A nanobody against a Lactococcus DUF3850 protein

A tyrosine on a helix of the target, a DUF3850 domain-containing protein from Lactococcus, lies where two loops of the starting nanobody meet. Around it are other aromatic rings and several charged side chains. Every structure and binding outcome here comes from computation rather than experiment.

Target: MKTHELKLDVKYFDEVKNGTKNFEIRKNDRDFKVGDILILKAFMPGLKTFVKWGEIINPLNDYRMSHNYMSCAEKEADTIKVKIVEIMSWDQLSEPDDEKSMFSFETVNSQIQQVLKDYFKADRLPKGFAILGIEVVK

Starting nanobody: QVQLVESGGGLVQSGDSLRLSCTASGRSIKYSYMGWYRQAPGKRRELVADINDEGSTYYADSVKGRFTISRDNTKDTVYLQMNSLKPEDTAVYYCNAYNTLVSEEYWGKGTQVTVSS

Here is the predicted structure of the unmutated complex.
């Protein structure tokens, strides 16, 4: 069992925490395995910085409470701990008919297909990628 | 094969304008934060401008009011309009894409911009 530290755009934190986003599509350059732990670190891609939740200390920015994250060092970032419960690798595309797979559920499958179509411009996972089914660790 | 290819760099005089283009292949830019960075000799790479997947922009103070970032998702292309160029703008300009759905980042190879006095 390994622990992997990954960036997650902070805008997805609520969806991961509440389970409505229960998968990650990532390049499998880490040799991900079922049972591994992901530490998803809050990241703001535009500023290329890690963030943590904090009160706005500057009184002139009080209306900016809708942006409650503060830039911080990577070690201080807010995190979500998740466990990998299922993996579909790019080279396992011949196994899509497992009805017990979480990737066969309509809502999960629809979200995956949207990413394949809209970002990868493909109808299958590109070489070296995997879909990671995740559950929050309490 | 994923590539970001910059074009539009060159040698110009102070006060001139240039327009840089960066076109992605192999991926859509629709869900990506796109950015322009620059690196002058002996300096660190610095952010010039970025535009998020919803069209909101950010500019470094040194270029604010002179440079404009824009995107055309149908062409998978991001632009940097550079007006009122100064010798201090001389650098290699790099395109960056960061996709938020899969946390994937790509850099272009850069295009040289040289502004003579």
């Amino acid at each position: 069992m390994k622990t992997h530290e990954l960036k997650l755009d902070v805008k997805y934190f609520d969806e991961v925490k509440n389970g409505t986003k229960n998968f990650e599509i990532r390049k499998n350059d880490r040799d991900f395995k079922v049972g591994d732990i992901l530490i998803l670190k809050a990241f703001m891609p535009g500023l290329k910085t890690f963030v943590k939740w904090g009160e706005i200390i500057n009184p002139l920015n009080d209306y900016r409470m809708s942006h409650n994250y503060m830039s911080c060092a990577e070690k201080e970032a807010d995190t979500i701990k998740v466990k990998i419960v299922e993996i579909m690798s790019w080279d396992q595309l011949s196994e899509p008919d497992d009805e017990k797979s979480m990737f066969s559920f309509e809502t999960v499958n629809s979200q995956i297909q949207q990413v394949l179509k809209d970002y990868f411009k493909a109808d299958r996972l590109p070489k070296g990628f995997a879909i990671l089914g995740i559950e929050v660790v309490k | 094969q994923v590539q970001l290819v910059e074009s539009g760099g060159g040698l110009v005089q102070s006060g001139d304008s240039l327009r840089l283009s960066c076109t992605a292949s192999g991926r859509s830019i629709k869900y990506s934060y796109m950015g322009w960075y620059r690196q002058a000799p002996g300096k660190r790479r610095e952010l010039v401008a970025d535009i998020n997947d919803e069209g909101s922009t950010y500019y470094a103070d040194s270029v604010k009011g002179r440079f404009t970032i824009s995107r055309d998702n149908t062409k998978d292309t991001v632009y940097l309009q550079m007006n009122s160029l100064k010798p201090e703008d001389t650098a290699v300009y790099y395109c960056n894409a960061y996709n938020t759905l899969v946390s994937e980042e790509y850099w272009g190879k850069g295009t040289q911009v040289t502004v003579s006095s």

That tyrosine is Y119, and the loops are CDR1 and CDR3. Numbering runs sequentially along each chain, without an antibody scheme. All substitutions are in the binder, and each variant is built on and compared with the current lead, initially the starting nanobody.

1. Does N52D make the binder stick better? No, predicted binding stays roughly where it was. In CDR2, N52 has no steady contact, whereas aspartate rests against the target's R64, and binder D50 gains a salt bridge to that arginine. The charges suit each other but bring no clear benefit, so the start remains the lead.

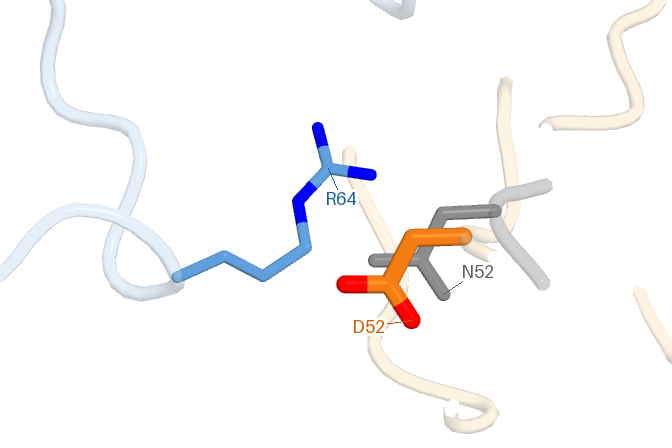
N52D beside target R64, with the old side chain gray, the new one orange and target residues blue. The close-ups each come from a single predicted structure, whose polar contacts are dashed; only those that persist from model to model count as bonds in the text.

2. Does Y33N+N99D improve affinity? No, predicted affinity drops. In CDR1, Y33 covers the target's P45 and G46, while the smaller asparagine reaches only P45. In CDR3, D99 adds a hydrogen bond to target Y119, but binder E104 loses its own. Reduced loop coverage may contribute, though neither substitution is tested alone.

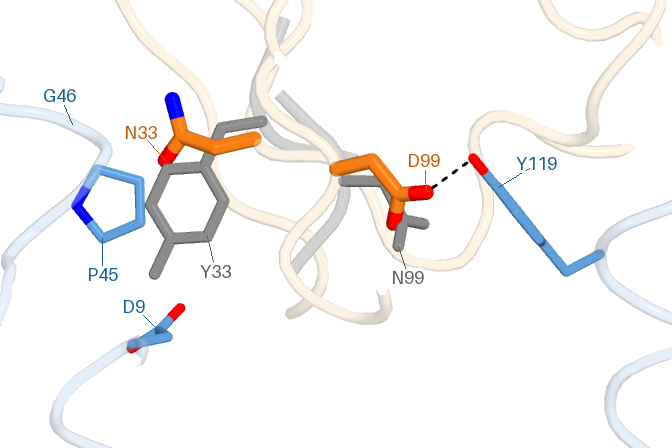
Y33N+N99D with target D9, P45, G46 and Y119.

3. Does S28G strengthen or weaken the complex? It strengthens it in the model, and becomes the current lead. This CDR1 position gives up serine's packing against target Y119 but keeps their backbone-to-backbone hydrogen bond. Binder K30, L101 and E104 gain contacts with target D118, Y12 and Y119, respectively. Glycine's flexibility may let the loops settle more snugly.

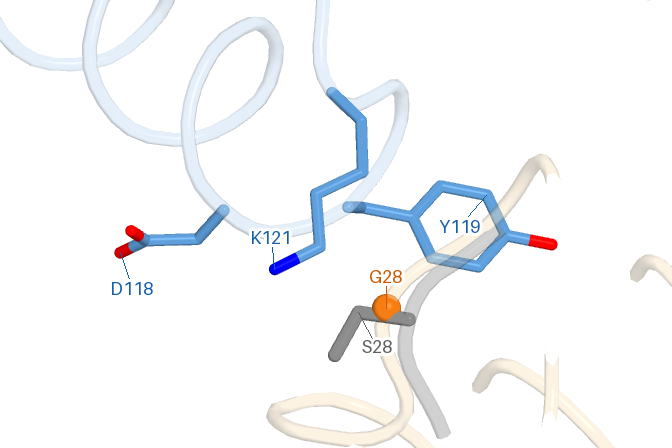
S28G with target D118, Y119 and K121.

4. Does D53W weaken or strengthen binding? It weakens predicted binding. In CDR2, D53 forms a salt bridge with the target's K11. Tryptophan lies against that lysine but cannot balance its charge, a likely cause of the decline. Binder S103 also loses its hydrogen bond to the backbone of target K7.

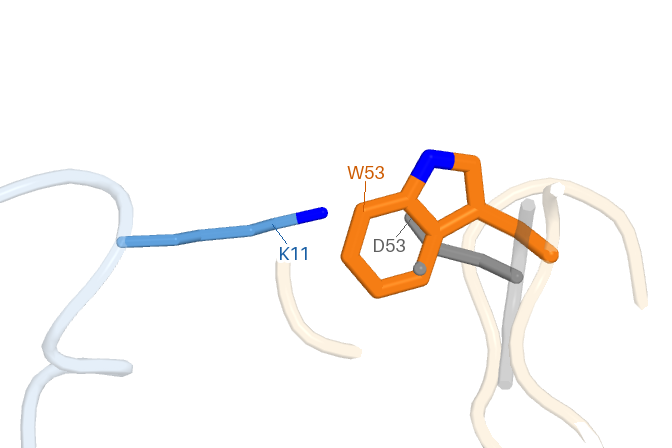
D53W beside target K11.

5. Is R27Y+D53G predicted to strengthen or weaken binding? To weaken it greatly. In CDR1, R27 touches target Y119 and F120, while tyrosine here reaches only Y119. G53 abandons target K11, and binder E104 leaves Y119. New contacts with target Y63 do not compensate. Losing the K11 salt bridge again looks costly, although the substitution at 27 may share the blame.

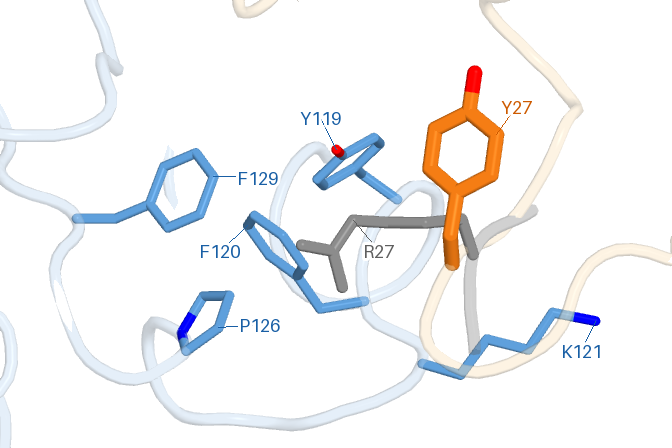
R27Y with target Y119, F120, P126 and F129.

6. Is G28I+Y98S affinity-enhancing, affinity-reducing or neutral? It is strongly affinity-reducing in the prediction. The variant cannot be placed reliably on the target, so its contacts are unknown. Isoleucine might crowd the backbone bond from position 28 to target Y119, while serine removes the CDR3 ring that covers target F43 and P45. Either could matter.

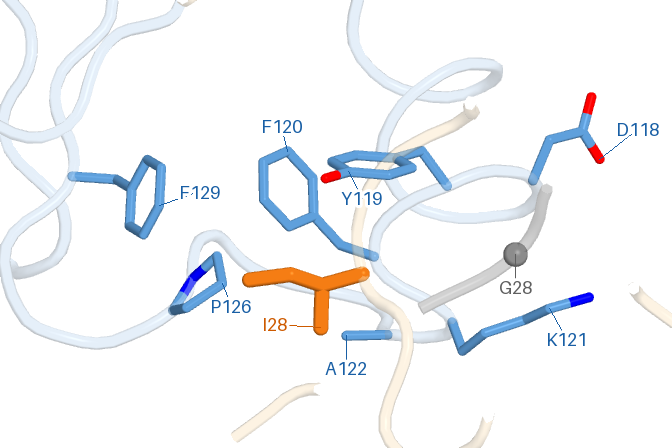
G28I, laid onto the earlier design's pose, near target D118, Y119 and F120.

7. Does N52D make the binder stick better now that it carries G28? No, modelled binding again hardly moves. This time neither asparagine nor aspartate holds a steady contact with the target, and the lead is unchanged.

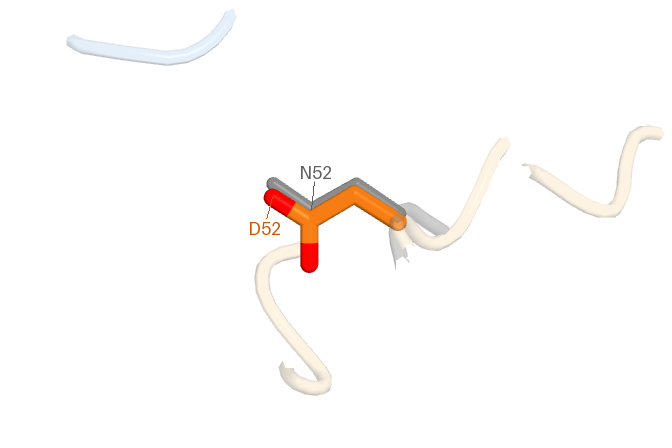
N52D, with no target residue close enough to be drawn.

8. Does M34V+S103L improve affinity? Yes, predicted affinity improves, and both substitutions carry forward. Position 34 in CDR1 has no steady target contact before or after. In CDR3, L103 trades serine's hydrogen bond to the backbone of target K7 for packing against that residue, whose long carbon chain could suit leucine. Binder D50 also gains a salt bridge to target R64. An indirect contribution from V34 remains possible.

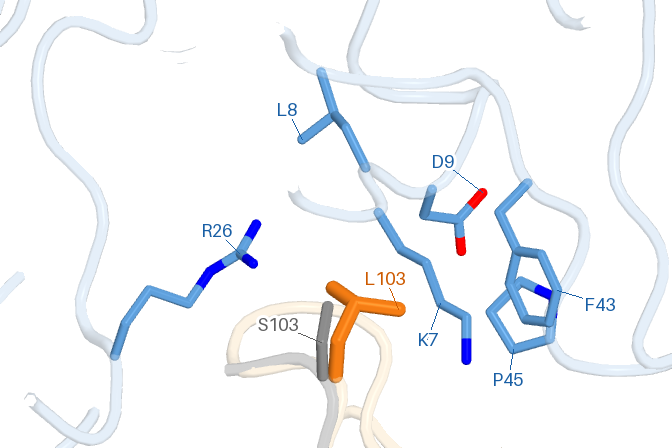
S103L with target K7, L8, D9, R26 and F43.

9. Does K30A+V102T strengthen or weaken the complex? It is computed to strengthen it, making this the current lead. In CDR1, A30 still touches target D118 but loses lysine's salt bridge. In CDR3, threonine, similar in shape to valine, keeps the contacts with target I25, Y119 and F120. Binder Y31 and L101 newly meet target Y119 and V115, respectively, suggesting a closer fit that cannot be credited to either substitution alone.

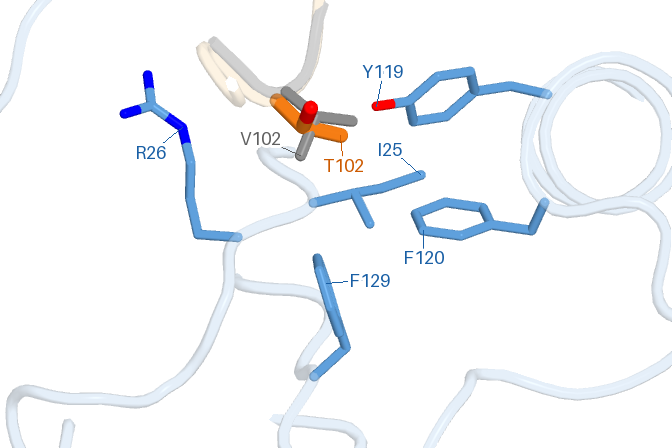
V102T with target I25, Y119, F120 and F129.

10. Does S56L+T57D weaken or strengthen binding? Neither; predicted binding is steady, and the lead stays. In CDR2, leucine leans on the target's Y63 as serine does, and position 57 only grazes that ring with either side chain. This part of the interface seems tolerant.

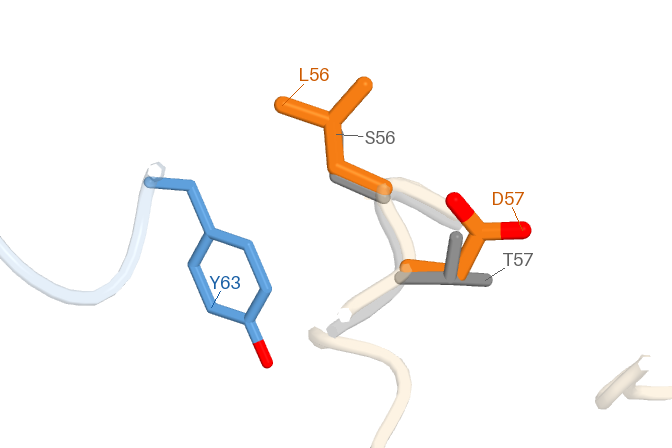
S56L+T57D beside target Y63.

11. Is R27Y+Y106T predicted to strengthen or weaken binding? Neither, so the lead stands. Y27 keeps arginine's contacts with target Y119 and F120 and adds P126 and F129, while T106 in CDR3 gives up a faint touch on Y119. Binder T102 moves from Y119 and F120 to F129, and binder E104 loses its hydrogen bond to Y119. Gains and losses may cancel.

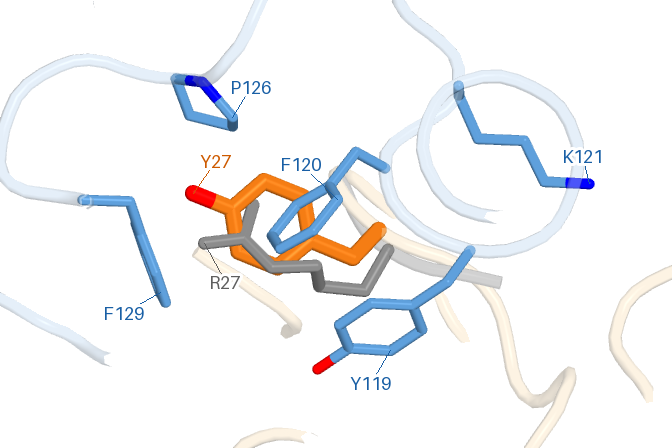
R27Y with target Y119, F120, P126 and F129.

12. Does T100M enhance affinity, reduce it or leave it alone? It sharply reduces predicted affinity. In CDR3, T100 nestles against target D9, K11 and Y12 and hydrogen-bonds to Y12. Methionine touches the same residues but loses that bond, and the salt bridge from binder D50 to target R64 also goes. This polar spot probably favors a compact side chain with a hydroxyl.

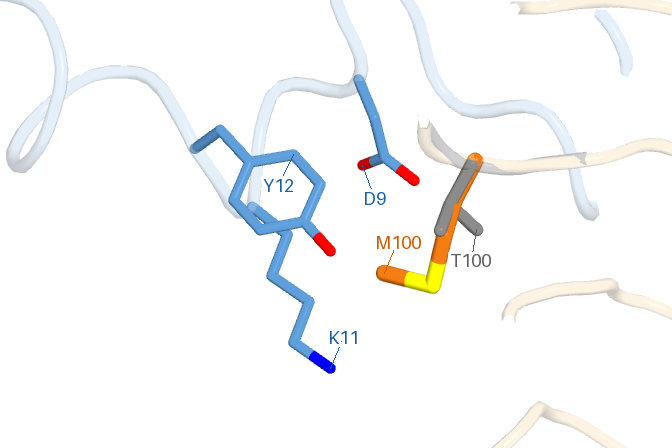
T100M with target D9, K11 and Y12.

13. Does G26N+A30G make the binder stick better? No, predicted binding is far worse. In the lead, G26 brushes target F120 and A30 rests on target D118. The variant has no dependable pose, so contacts cannot explain the drop. Removing one glycine and adding another may disturb the shape of CDR1.

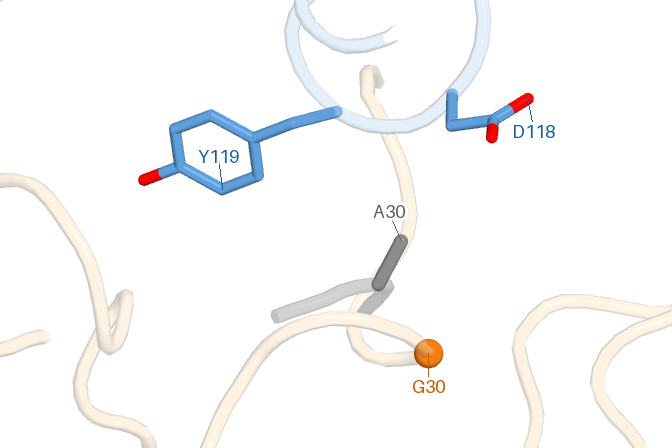
A30G, laid onto the earlier design's pose, near target D118 and Y119.

14. Does R27M+S32A improve affinity? No, computed affinity drops. Methionine keeps the contacts with target Y119 and F120 and adds F129, while A32 in CDR1 loses serine's light touch on Y119. Binder T102 slips off Y119 and F120, and binder D50 loses its salt bridge to target R64. The T102 shift also occurs in neutral variant 11, so it is unlikely to be the whole explanation.

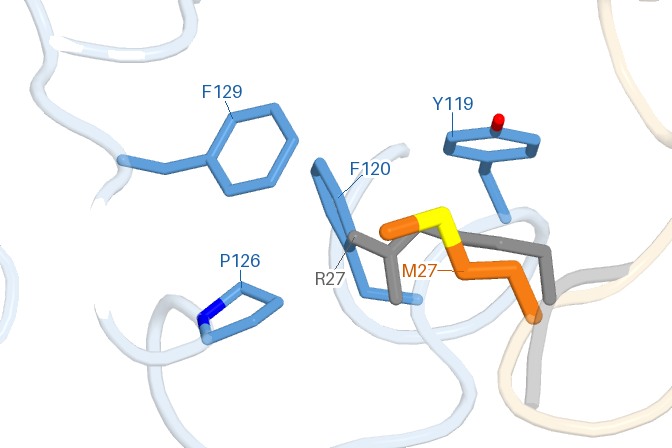
R27M with target Y119, F120, P126 and F129.

15. Does T100S+L101G strengthen or weaken the complex? It greatly weakens the modelled complex. S100 hydrogen-bonds to target D9 instead of Y12, and G101 gives up leucine's packing against target Y12 and V115. The binder shifts, breaking the backbone bond from its G28 to target Y119. Together these CDR3 side chains appear to anchor the pose, and keeping a hydroxyl at 100 is not enough.

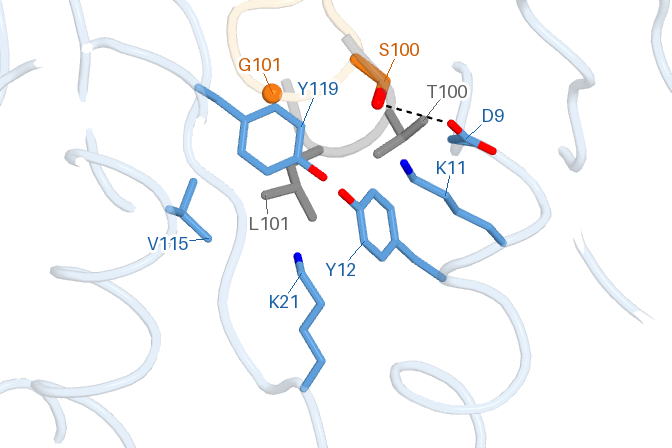
T100S+L101G with target D9, K11, Y12, V115 and Y119.

16. Does R27N+S56N weaken or strengthen binding? Neither, by prediction, and the lead is kept. N27 still touches target Y119 and F120 and adds a hydrogen bond to Y119, but binder E104 loses its own and binder T102 again moves to target F129. N56 meets target Y63 much as serine does. The result looks like an even exchange.

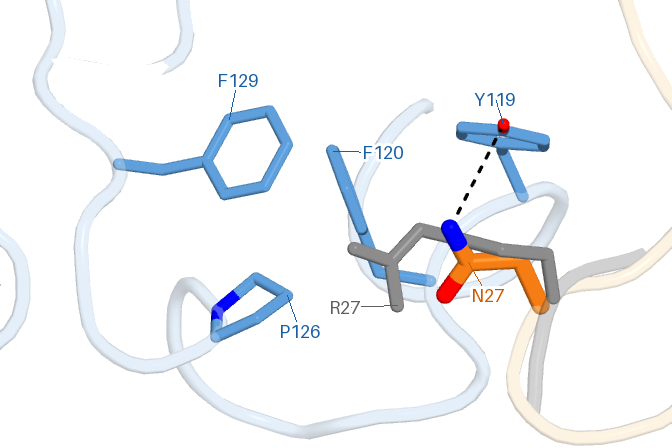
R27N with target Y119, F120, P126 and F129.

17. Is D50E+L103M predicted to strengthen or weaken binding? Neither; it stays about the same, as does the lead. In CDR2, the longer E50 leaves its salt bridge with target R64 and touches target G46. Flexible M103 spreads beyond target K7 to L8, D9, R26 and F43, which may offset that loss.

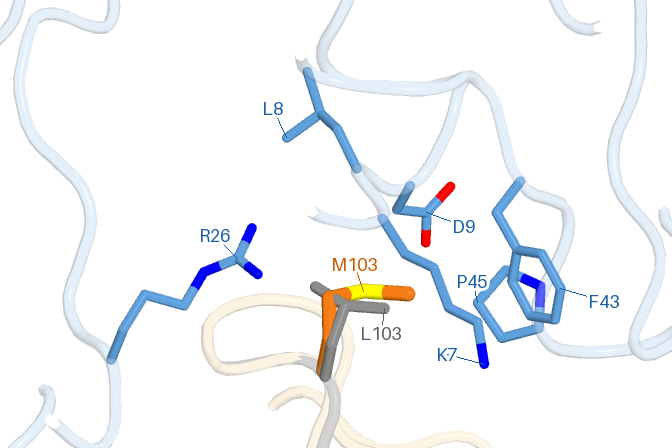
L103M with target K7, L8, D9, R26 and F43.

The best design overall is variant 9, carrying S28G+K30A+M34V+V102T+S103L. It is predicted to bind far better than the start, with a confidently modelled interface.

Final nanobody: QVQLVESGGGLVQSGDSLRLSCTASGRGIAYSYVGWYRQAPGKRRELVADINDEGSTYYADSVKGRFTISRDNTKDTVYLQMNSLKPEDTAVYYCNAYNTLTLEEYWGKGTQVTVSS

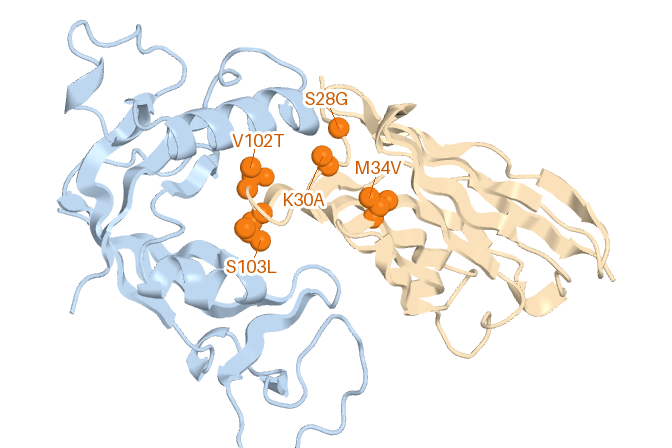
The final complex, target pale blue and binder pale orange, with side chains that differ from the start as orange spheres.

The predictions favor a binder that surrounds the target's Y119 with both CDR1 and CDR3. Glycine at binder position 28 supplies a backbone hydrogen bond, E104 adds another hydrogen bond, and R27, Y31 and T102 pack around the ring. Nearby, they favor threonine at 100 to bond with target Y12, leucine at 101 against Y12 and V115, and a hydrophobic side chain at 103 beside target K7. Small A30 and T102 are favored as a pair.

Around this core, the favored design keeps aromatic Y33 and Y98 over the target's P45 and an acidic D53 opposite target K11. Binder D50, D76 and E105 form salt bridges with target R64, K121 and K48, respectively, though the last two are untested. Positions 52, 56 and 57 appear tolerant, and no variant that replaces R27 comes out ahead. The predictions argue against removing the charge at 53, putting methionine at 100 or shrinking 100 and 101 together. They also suggest caution with the CDR1 glycines, since both variants that replace one lose a reliable pose, albeit alongside another substitution.